# Side-chain changes in a minibinder modelled against IolU

The starting design is a 64-residue minibinder with an N-terminal loop and three helices. It lies across a largely helical face of its target, the NADP(+)-dependent scyllo-inositol 2-dehydrogenase IolU from Bacillota, whose sequence here may be a single domain. All structures and binding outcomes described here come from computation, and none is a measurement.

Target sequence: MGDLKIIECNYSQYSSRYDAFKNGEVLPAFSPKAGGGALMDINIYNIHFVVGILGRPDSVKYLANVERGIDTSGILLLDYPGCKVVCIGAKDSAAPIRSLIQGDKGSVVLNGPPNLCDSFVVNMNGQTSQAMDKKVHPHRMYEEFREFAGMIEAKDFAKAKEMLEQSQVVMEIAEEALAGAGIVLG

Starting design: MKSIYANFLAFFKDYMEKDTPEIRELFKKFIDLLKEFMKNGDEKERKAARRLYKFFKRRYPRYF

Predicted complex (target, then binder):
Amino acid sequence: MGDLKIIECNYSQYSSRYDAFKNGEVLPAFSPKAGGGALMDINIYNIHFVVGILGRPDSVKYLANVERGIDTSGILLLDYPGCKVVCIGAKDSAAPIRSLIQGDKGSVVLNGPPNLCDSFVVNMNGQTSQAMDKKVHPHRMYEEFREFAGMIEAKDFAKAKEMLEQSQVVMEIAEEALAGAGIVLG
Amino acid sequence: MKSIYANFLAFFKDYMEKDTPEIRELFKKFIDLLKEFMKNGDEKERKAARRLYKFFKRRYPRYF
Repeated sequence: MGDLKIIECNYSQYSSRYDAFKNGEVLPAFSPKAGGGALMDINIYNIHFVVGILGRPDSVKYLANVERGIDTSGILLLDYPGCKVVCIGAKDSAAPIRSLIQGDKGSVVLNGPPNLCDSFVVNMNGQTSQAMDKKVHPHRMYEEFREFAGMIEAKDFAKAKEMLEQSQVVMEIAEEALAGAGIVLG
Repeated sequence: MKSIYANFLAFFKDYMEKDTPEIRELFKKFIDLLKEFMKNGDEKERKAARRLYKFFKRRYPRYF
């Protein structure tokens, strides 16, 4: 792929709970008090994916469709040195769910949610040493569940520490995004 | 790629909707692990663990 230039993630899935929300009900998925909303409930998977590739961004900007204090969809912009990222998450609309990674020597399309089975296909143009195939598969979610459960059961603090540090970066991005959009959870 | 697998927040969001006895028990042990980091972790680990603890208590209060 060469040097990464653009990453675009779209995780947009119409929620039946949005129908209830439009009719005046506030279920946990759309409740500020429950920590809901499109960013925390669906776009967070895009954020995890990007942070796993690029780490902590230089800046965060979130443009949200806000209804009754909660985001029903939004566009998150993450700024990295030399690489720009857009993460789209929606619960009030739908679109093909996929991610696009663009480099100066090639690109990759990842179909489906980045969190499903925590695997995806990565193909790079050019040299064979750049190619790595991973598939998103339902049985792989079970294997990943067992590995995570094993870490917790065994109290594998070294692995848990690594995961905790990554979660902190993701949470800081989310908190900055929500604050910039005037959304208060809690 | 590893971030989704390695991230406690994303993992439990995937599995909490299933609400099985196995997932409830694992979640309780996960909360105990967070408490361990809040007690014995370095400054960064304690701060991160407190953030996750507060989020999960807000989102899934039934399991606390």

The binder's loop runs past target H48 and N115. In helix 1, binder F8, F11, F12 and Y15 cover a hydrophobic patch around target F145 and F148, while binder K13 forms a salt bridge with target D41. Helix 2 extends the nonpolar contact to target I152 and F157. Helix 3 crosses target L164 and M171 and ends beside the target loop containing K33 and A34. Every change named below is in the binder.

## 1. S3N/K47N

From what the model says, S3N/K47N likely has no real effect on binding. Binder S3 hydrogen-bonds to the backbone of target G52, whereas N3 only grazes target H48. In helix 3, binder K47 brushes target Q168, and N47 finds no lasting partner. Both original contacts seem dispensable, and the starting design is kept.

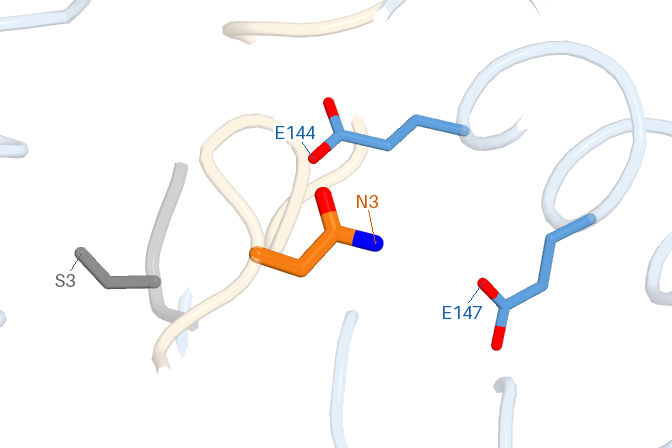
S3N near target E144 and E147, with the old binder overlaid on the new pose, the old side chain in gray, the new one in orange and target residues in blue. In every panel, a dashed line is a polar contact in that particular model; the text goes by what most predictions agree on, which may be fewer bonds.

## 2. K13L

K13L, within helix 1, has a roughly neutral predicted influence on binding. The lysine lies against target I44 and Y45 and holds D41 through a salt bridge and a hydrogen bond to its backbone. Leucine can make neither bond and only skims target M40, I44 and Y45. The charge pair may gain little over solvation by water. K13 stays.

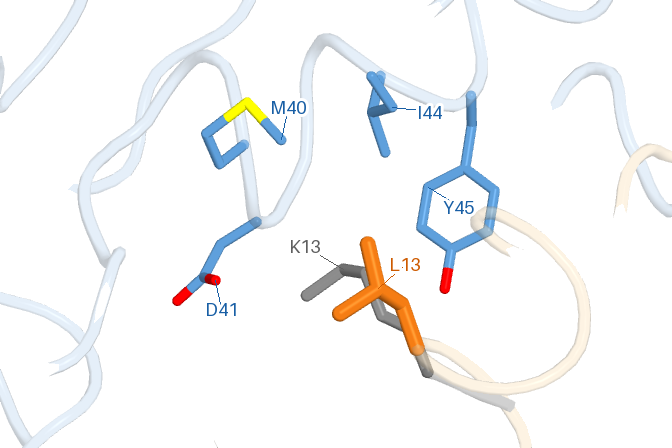
K13L with target M40, D41, I44 and Y45.

## 3. R58M

The R58M variant is predicted to leave the binder better able to bind the target. Near the end of helix 3, the arginine rests against target K33, A34 and G186 without forming a salt bridge. Methionine keeps A34 and G186 and adds G35 and L185. A long, uncharged chain probably suits these small or nonpolar loop residues, and it removes a positive charge from beside target K33. R58M is carried forward.

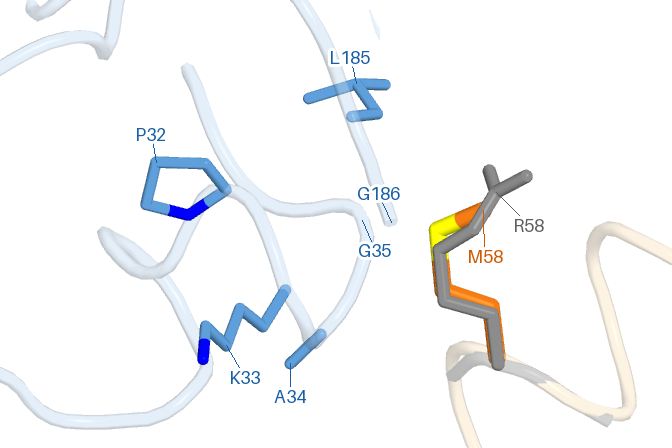
R58M with target P32, K33, A34, G35, L185 and G186.

## 4. M58T

Following M58T, computed binding is reduced relative to the best design so far. Threonine retains target A34 but loses G35, L185 and G186. Removing the charge is apparently not enough, as this short, branched side chain cannot span the two target loops as methionine does. M58 is retained.

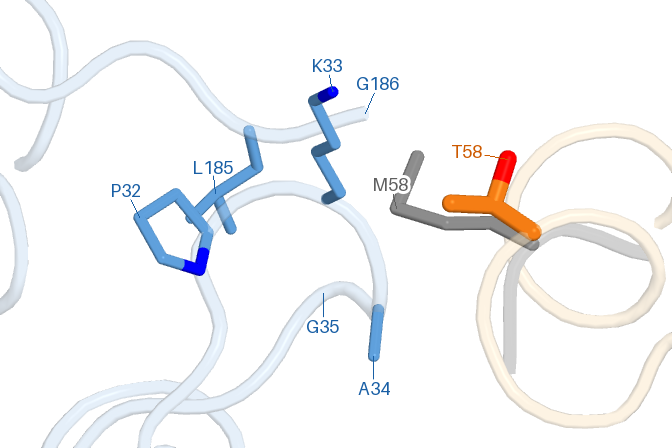
M58T with target P32, K33, A34, G35, L185 and G186.

## 5. F8L

In the presence of F8L, modelled binding appears unaffected. At the start of helix 1, leucine preserves the phenylalanine's contacts with target F148 and M163 but gives up M151. Binder Y5 now reaches M151, and binder F30 reaches F148 and M163, which may compensate for the missing ring. The change is not adopted.

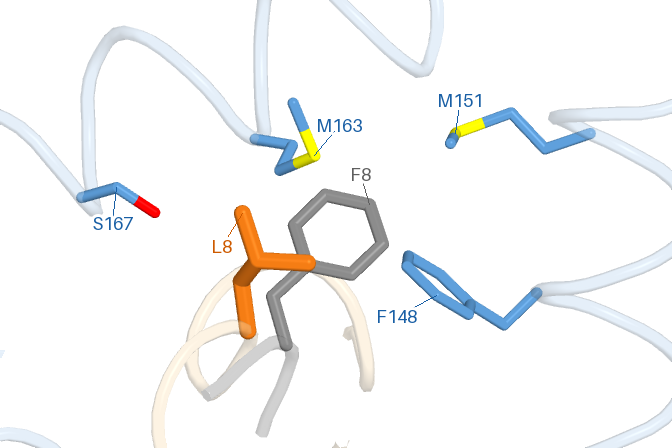
F8L with target F148, M151, M163 and S167.

## 6. Y15L

The modelled interface after Y15L is plausibly as stable as before. Both side chains lie against target F145, suggesting that this helix 1 position can do without a ring or hydroxyl. Elsewhere, binder I23 loses F145 and binder R59 gains target P28. The tyrosine remains.

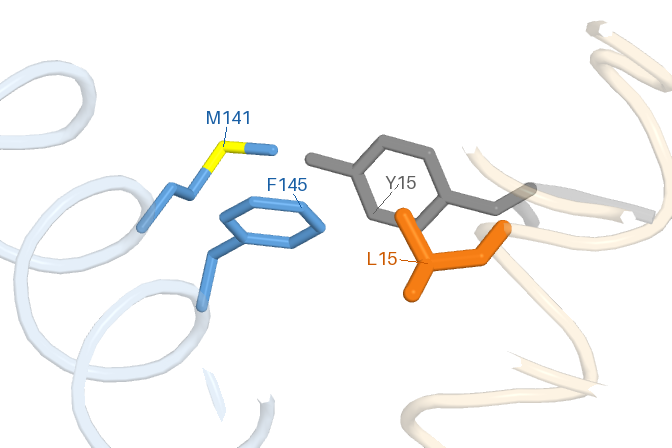
Y15L with target M141 and F145.

## 7. K29E/F30Y

According to the model, K29E/F30Y in helix 2 likely leaves binding about the same. Binder K29 forms a salt bridge with target E153, and glutamate replaces this attraction with nearby like charges. Tyrosine at position 30 keeps the contact with target I152 and adds F148. The effects may cancel or both may be small, and the pair is set aside.

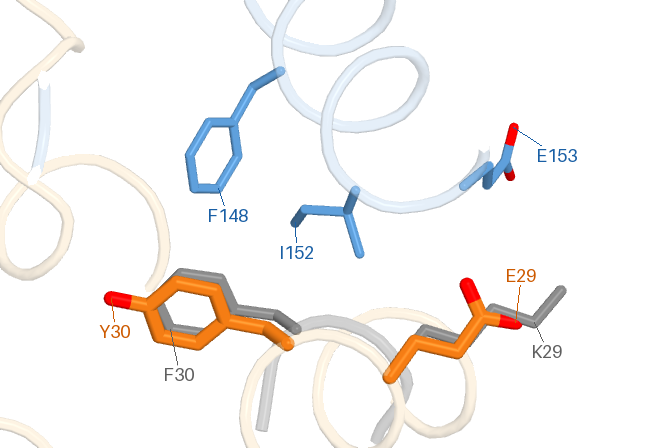
K29E/F30Y with target F148, I152 and E153.

## 8. D14F

D14F, within helix 1, is predicted to favor binding to the target. In the best design so far, the aspartate makes only glancing contact with target Y45. Phenylalanine settles against both Y45 and M141, and its backbone hydrogen-bonds to Y45. Binder S3 and I4 also gain contacts with target H48 and Y45, respectively. The likely benefit is that a ring covers aromatic and nonpolar surface that a short carboxylate uses poorly. D14F joins R58M.

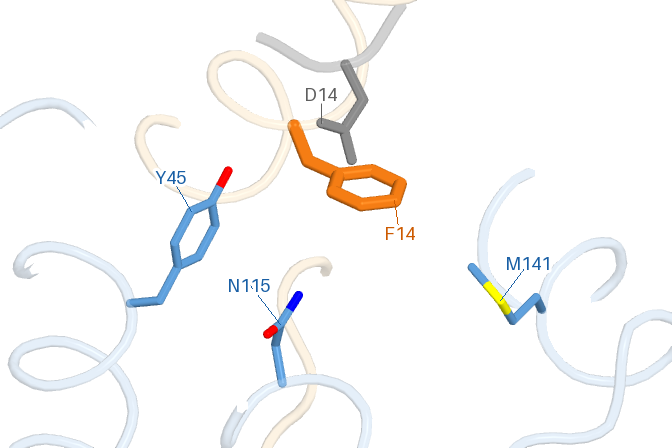
D14F with target Y45, N115 and M141.

## 9. F8P

The F8P variant is expected to leave the binder better able to bind. The phenylalanine contacts target F148, M151, A160, M163 and L164, with a backbone hydrogen bond to S167. Proline loses that bond and touches only M163 and S167, although binder N7, K29 and F30 gain target V170, E153 and M163, respectively.

The contacts alone do not explain the gain. Proline fits well in the first turn of a helix and may fix the junction between the loop and helix 1, which leucine in step 5 would not do. F8P is carried forward.

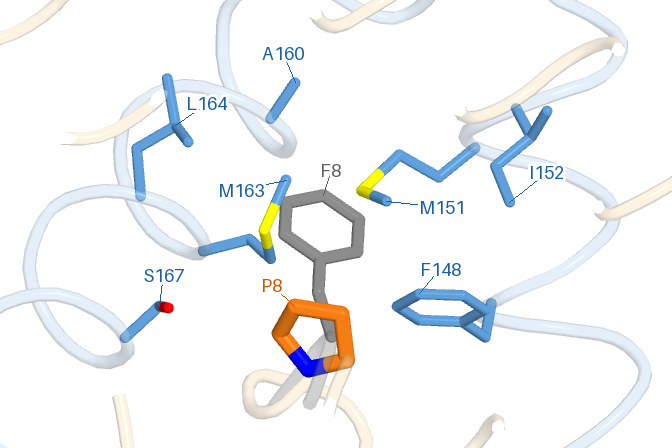
F8P with target F148, M151, A160, M163, L164 and S167.

## 10. E17R

Following E17R, predicted binding is essentially unaltered. Neither side chain at this helix 1 position stays in contact with the target, so the charge reversal probably has little to act on. A salt bridge between binder E36 and target K155 also lapses without evident cost. E17 is kept.

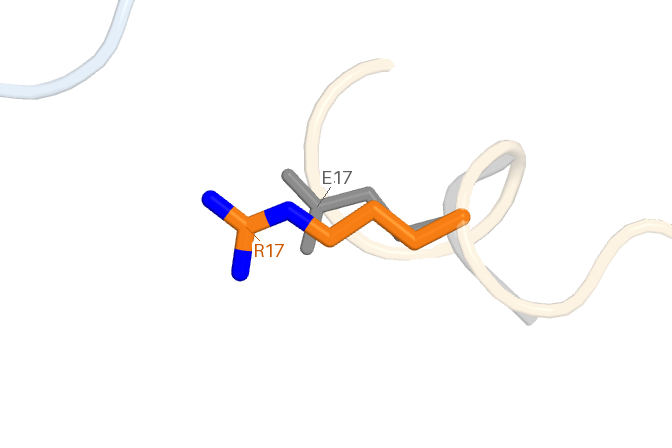
E17R, with no target residue near enough to be shown.

## 11. K2F

With K2F present, computed binding appears unaffected. The lysine in the N-terminal loop brushes target Q166, while phenylalanine lies against target H48, P114 and N115. These new contacts bring no clear benefit, perhaps because a flexible terminus must be ordered to make them. The change is dropped.

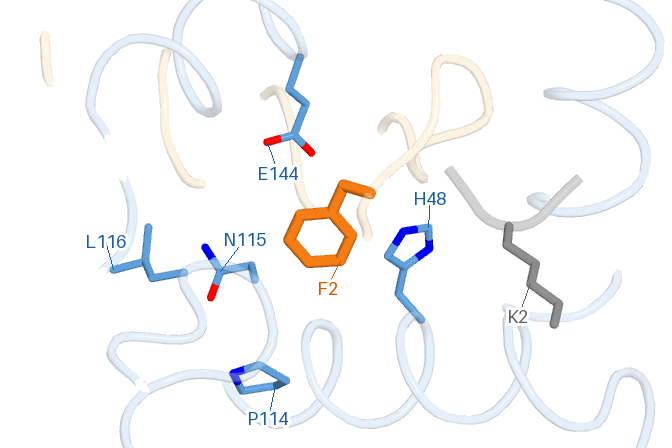
K2F near target H48, P114 and N115, with the old binder overlaid on the new pose.

## 12. K2F/A6N

After K2F/A6N, the modelled interface is plausibly about as stable as before. Binder F2 now meets target H48, F49 and N115. Alanine at loop position 6 skims target H48, M163 and Q166, whereas asparagine rests against Q166 without a hydrogen bond. Binder N7 loses target V170 and binder F55 loses M171, possibly offsetting the gains. Neither change is kept.

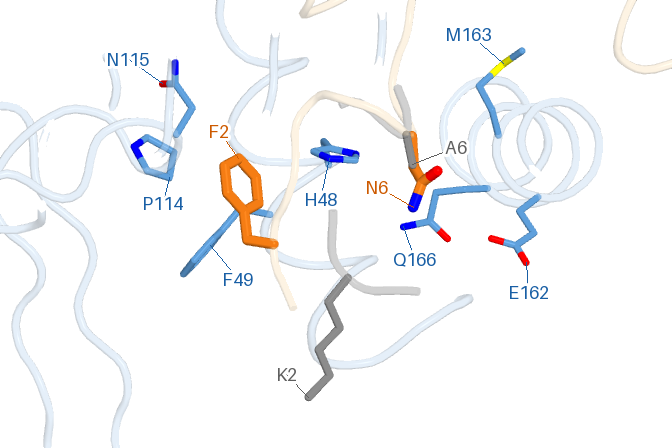
K2F/A6N near target H48, F49, N115, M163 and Q166, with the old binder overlaid on the new pose.

## 13. A6N/R51T

The model indicates that A6N/R51T likely enhances binding. In place of alanine's light contacts, binder N6 now hydrogen-bonds to target Q166 and, through its backbone, to H48. In helix 3, threonine gives up the arginine's salt bridges with target E172 and E175, keeps M171 and hydrogen-bonds to Q168. Binder K47 takes over the pairing with E172.

Short polar side chains may suit these target glutamines. However, A6N brings no gain alongside K2F and R51T is not tested alone, so neither can take the credit. Both are carried forward.

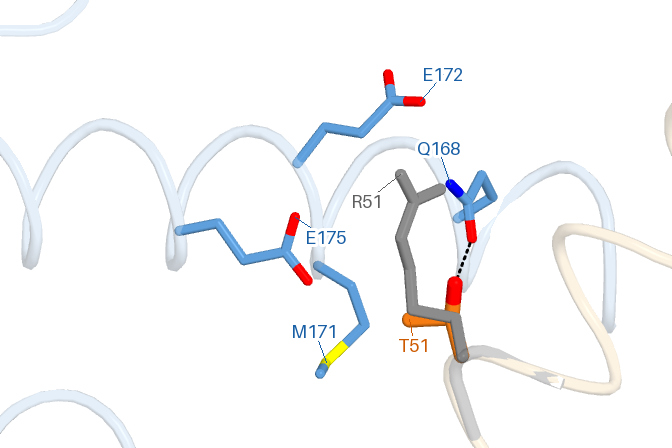
R51T with target Q168, M171, E172 and E175.

## 14. K2F/I23G

K2F/I23G has a broadly neutral influence on predicted binding. Binder K2 now lies against target G52, while F2 holds no persistent contact. Glycine removes the helix 2 contact between binder I23 and target F145. Helix 1 contacts shift, with binder F11 gaining target A149 and binder F12 trading target F148 for I152, which may absorb the loss. The best design so far stands.

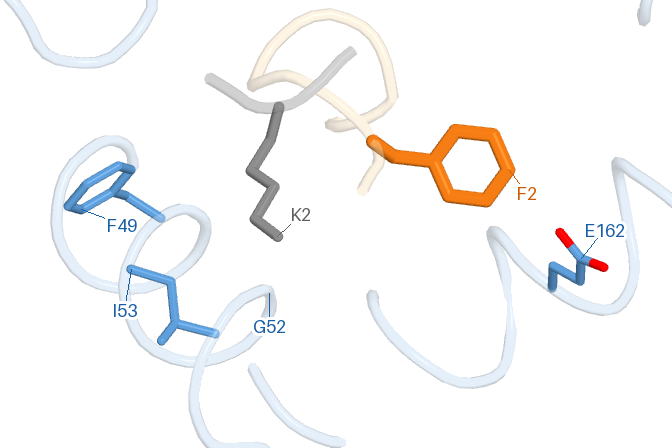
K2F with target F49, G52, I53 and E162.

## 15. I4L

The I4L variant is predicted to leave the binder about as able to bind the target. Isoleucine in the loop touches target N115, whereas leucine touches E144, and the backbone hydrogen bond from binder N6 to target H48 is lost. Neither polar partner offers an obvious fit for a nonpolar side chain. I4 is retained.

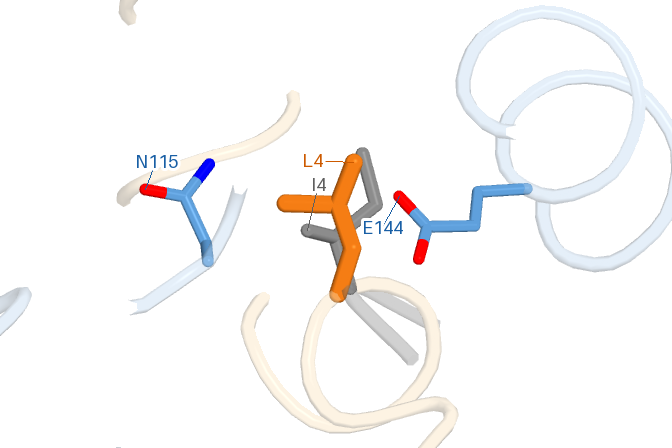
I4L with target N115 and E144.

## Final design

The best design overall emerges from step 13 and carries A6N/F8P/D14F/R51T/R58M. Its predicted binding is far better than that of the starting design, and its interface is modelled with confidence.

Final sequence: MKSIYNNPLAFFKFYMEKDTPEIRELFKKFIDLLKEFMKNGDEKERKAARTLYKFFKMRYPRYF

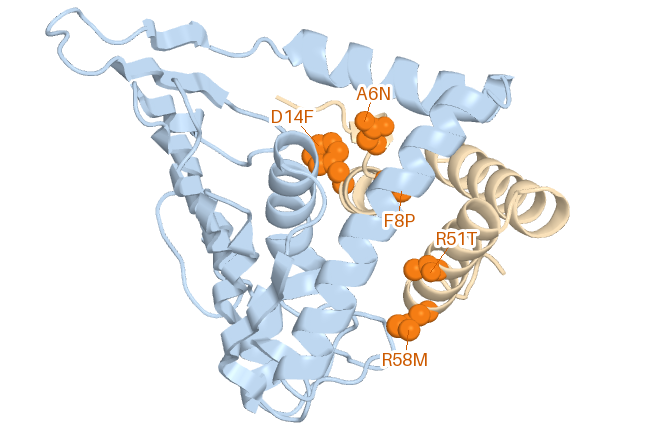
The whole final complex, with the target in pale blue, the binder in pale orange and side chains that differ from the start as orange spheres.

## What the target wants from a binder

The predictions favor nonpolar coverage of target F145, F148, I152, F157, M163 and L164. Binder F11, F12, L26, F30, L33 and F37 supply much of it, although this is inferred from contacts, since only F30 among them is varied.

The single changes favor phenylalanine at binder position 14, against target Y45 and M141, and a long, uncharged side chain at 58, reaching target G35 and L185. At the start of helix 1, proline at position 8 is preferred to larger hydrophobic residues. Asparagine at 6 and threonine at 51 are favored as a pair, hydrogen-bonding to target Q166 and Q168.

The predictions argue against aspartate at binder position 14 and against arginine or a short residue such as threonine at 58. They offer little reward for the changes tried at positions 2 to 4, 13, 15 and 17. Salt bridges appear negotiable, as those to target D41, E153 and E175 are each lost in a variant with no net predicted penalty.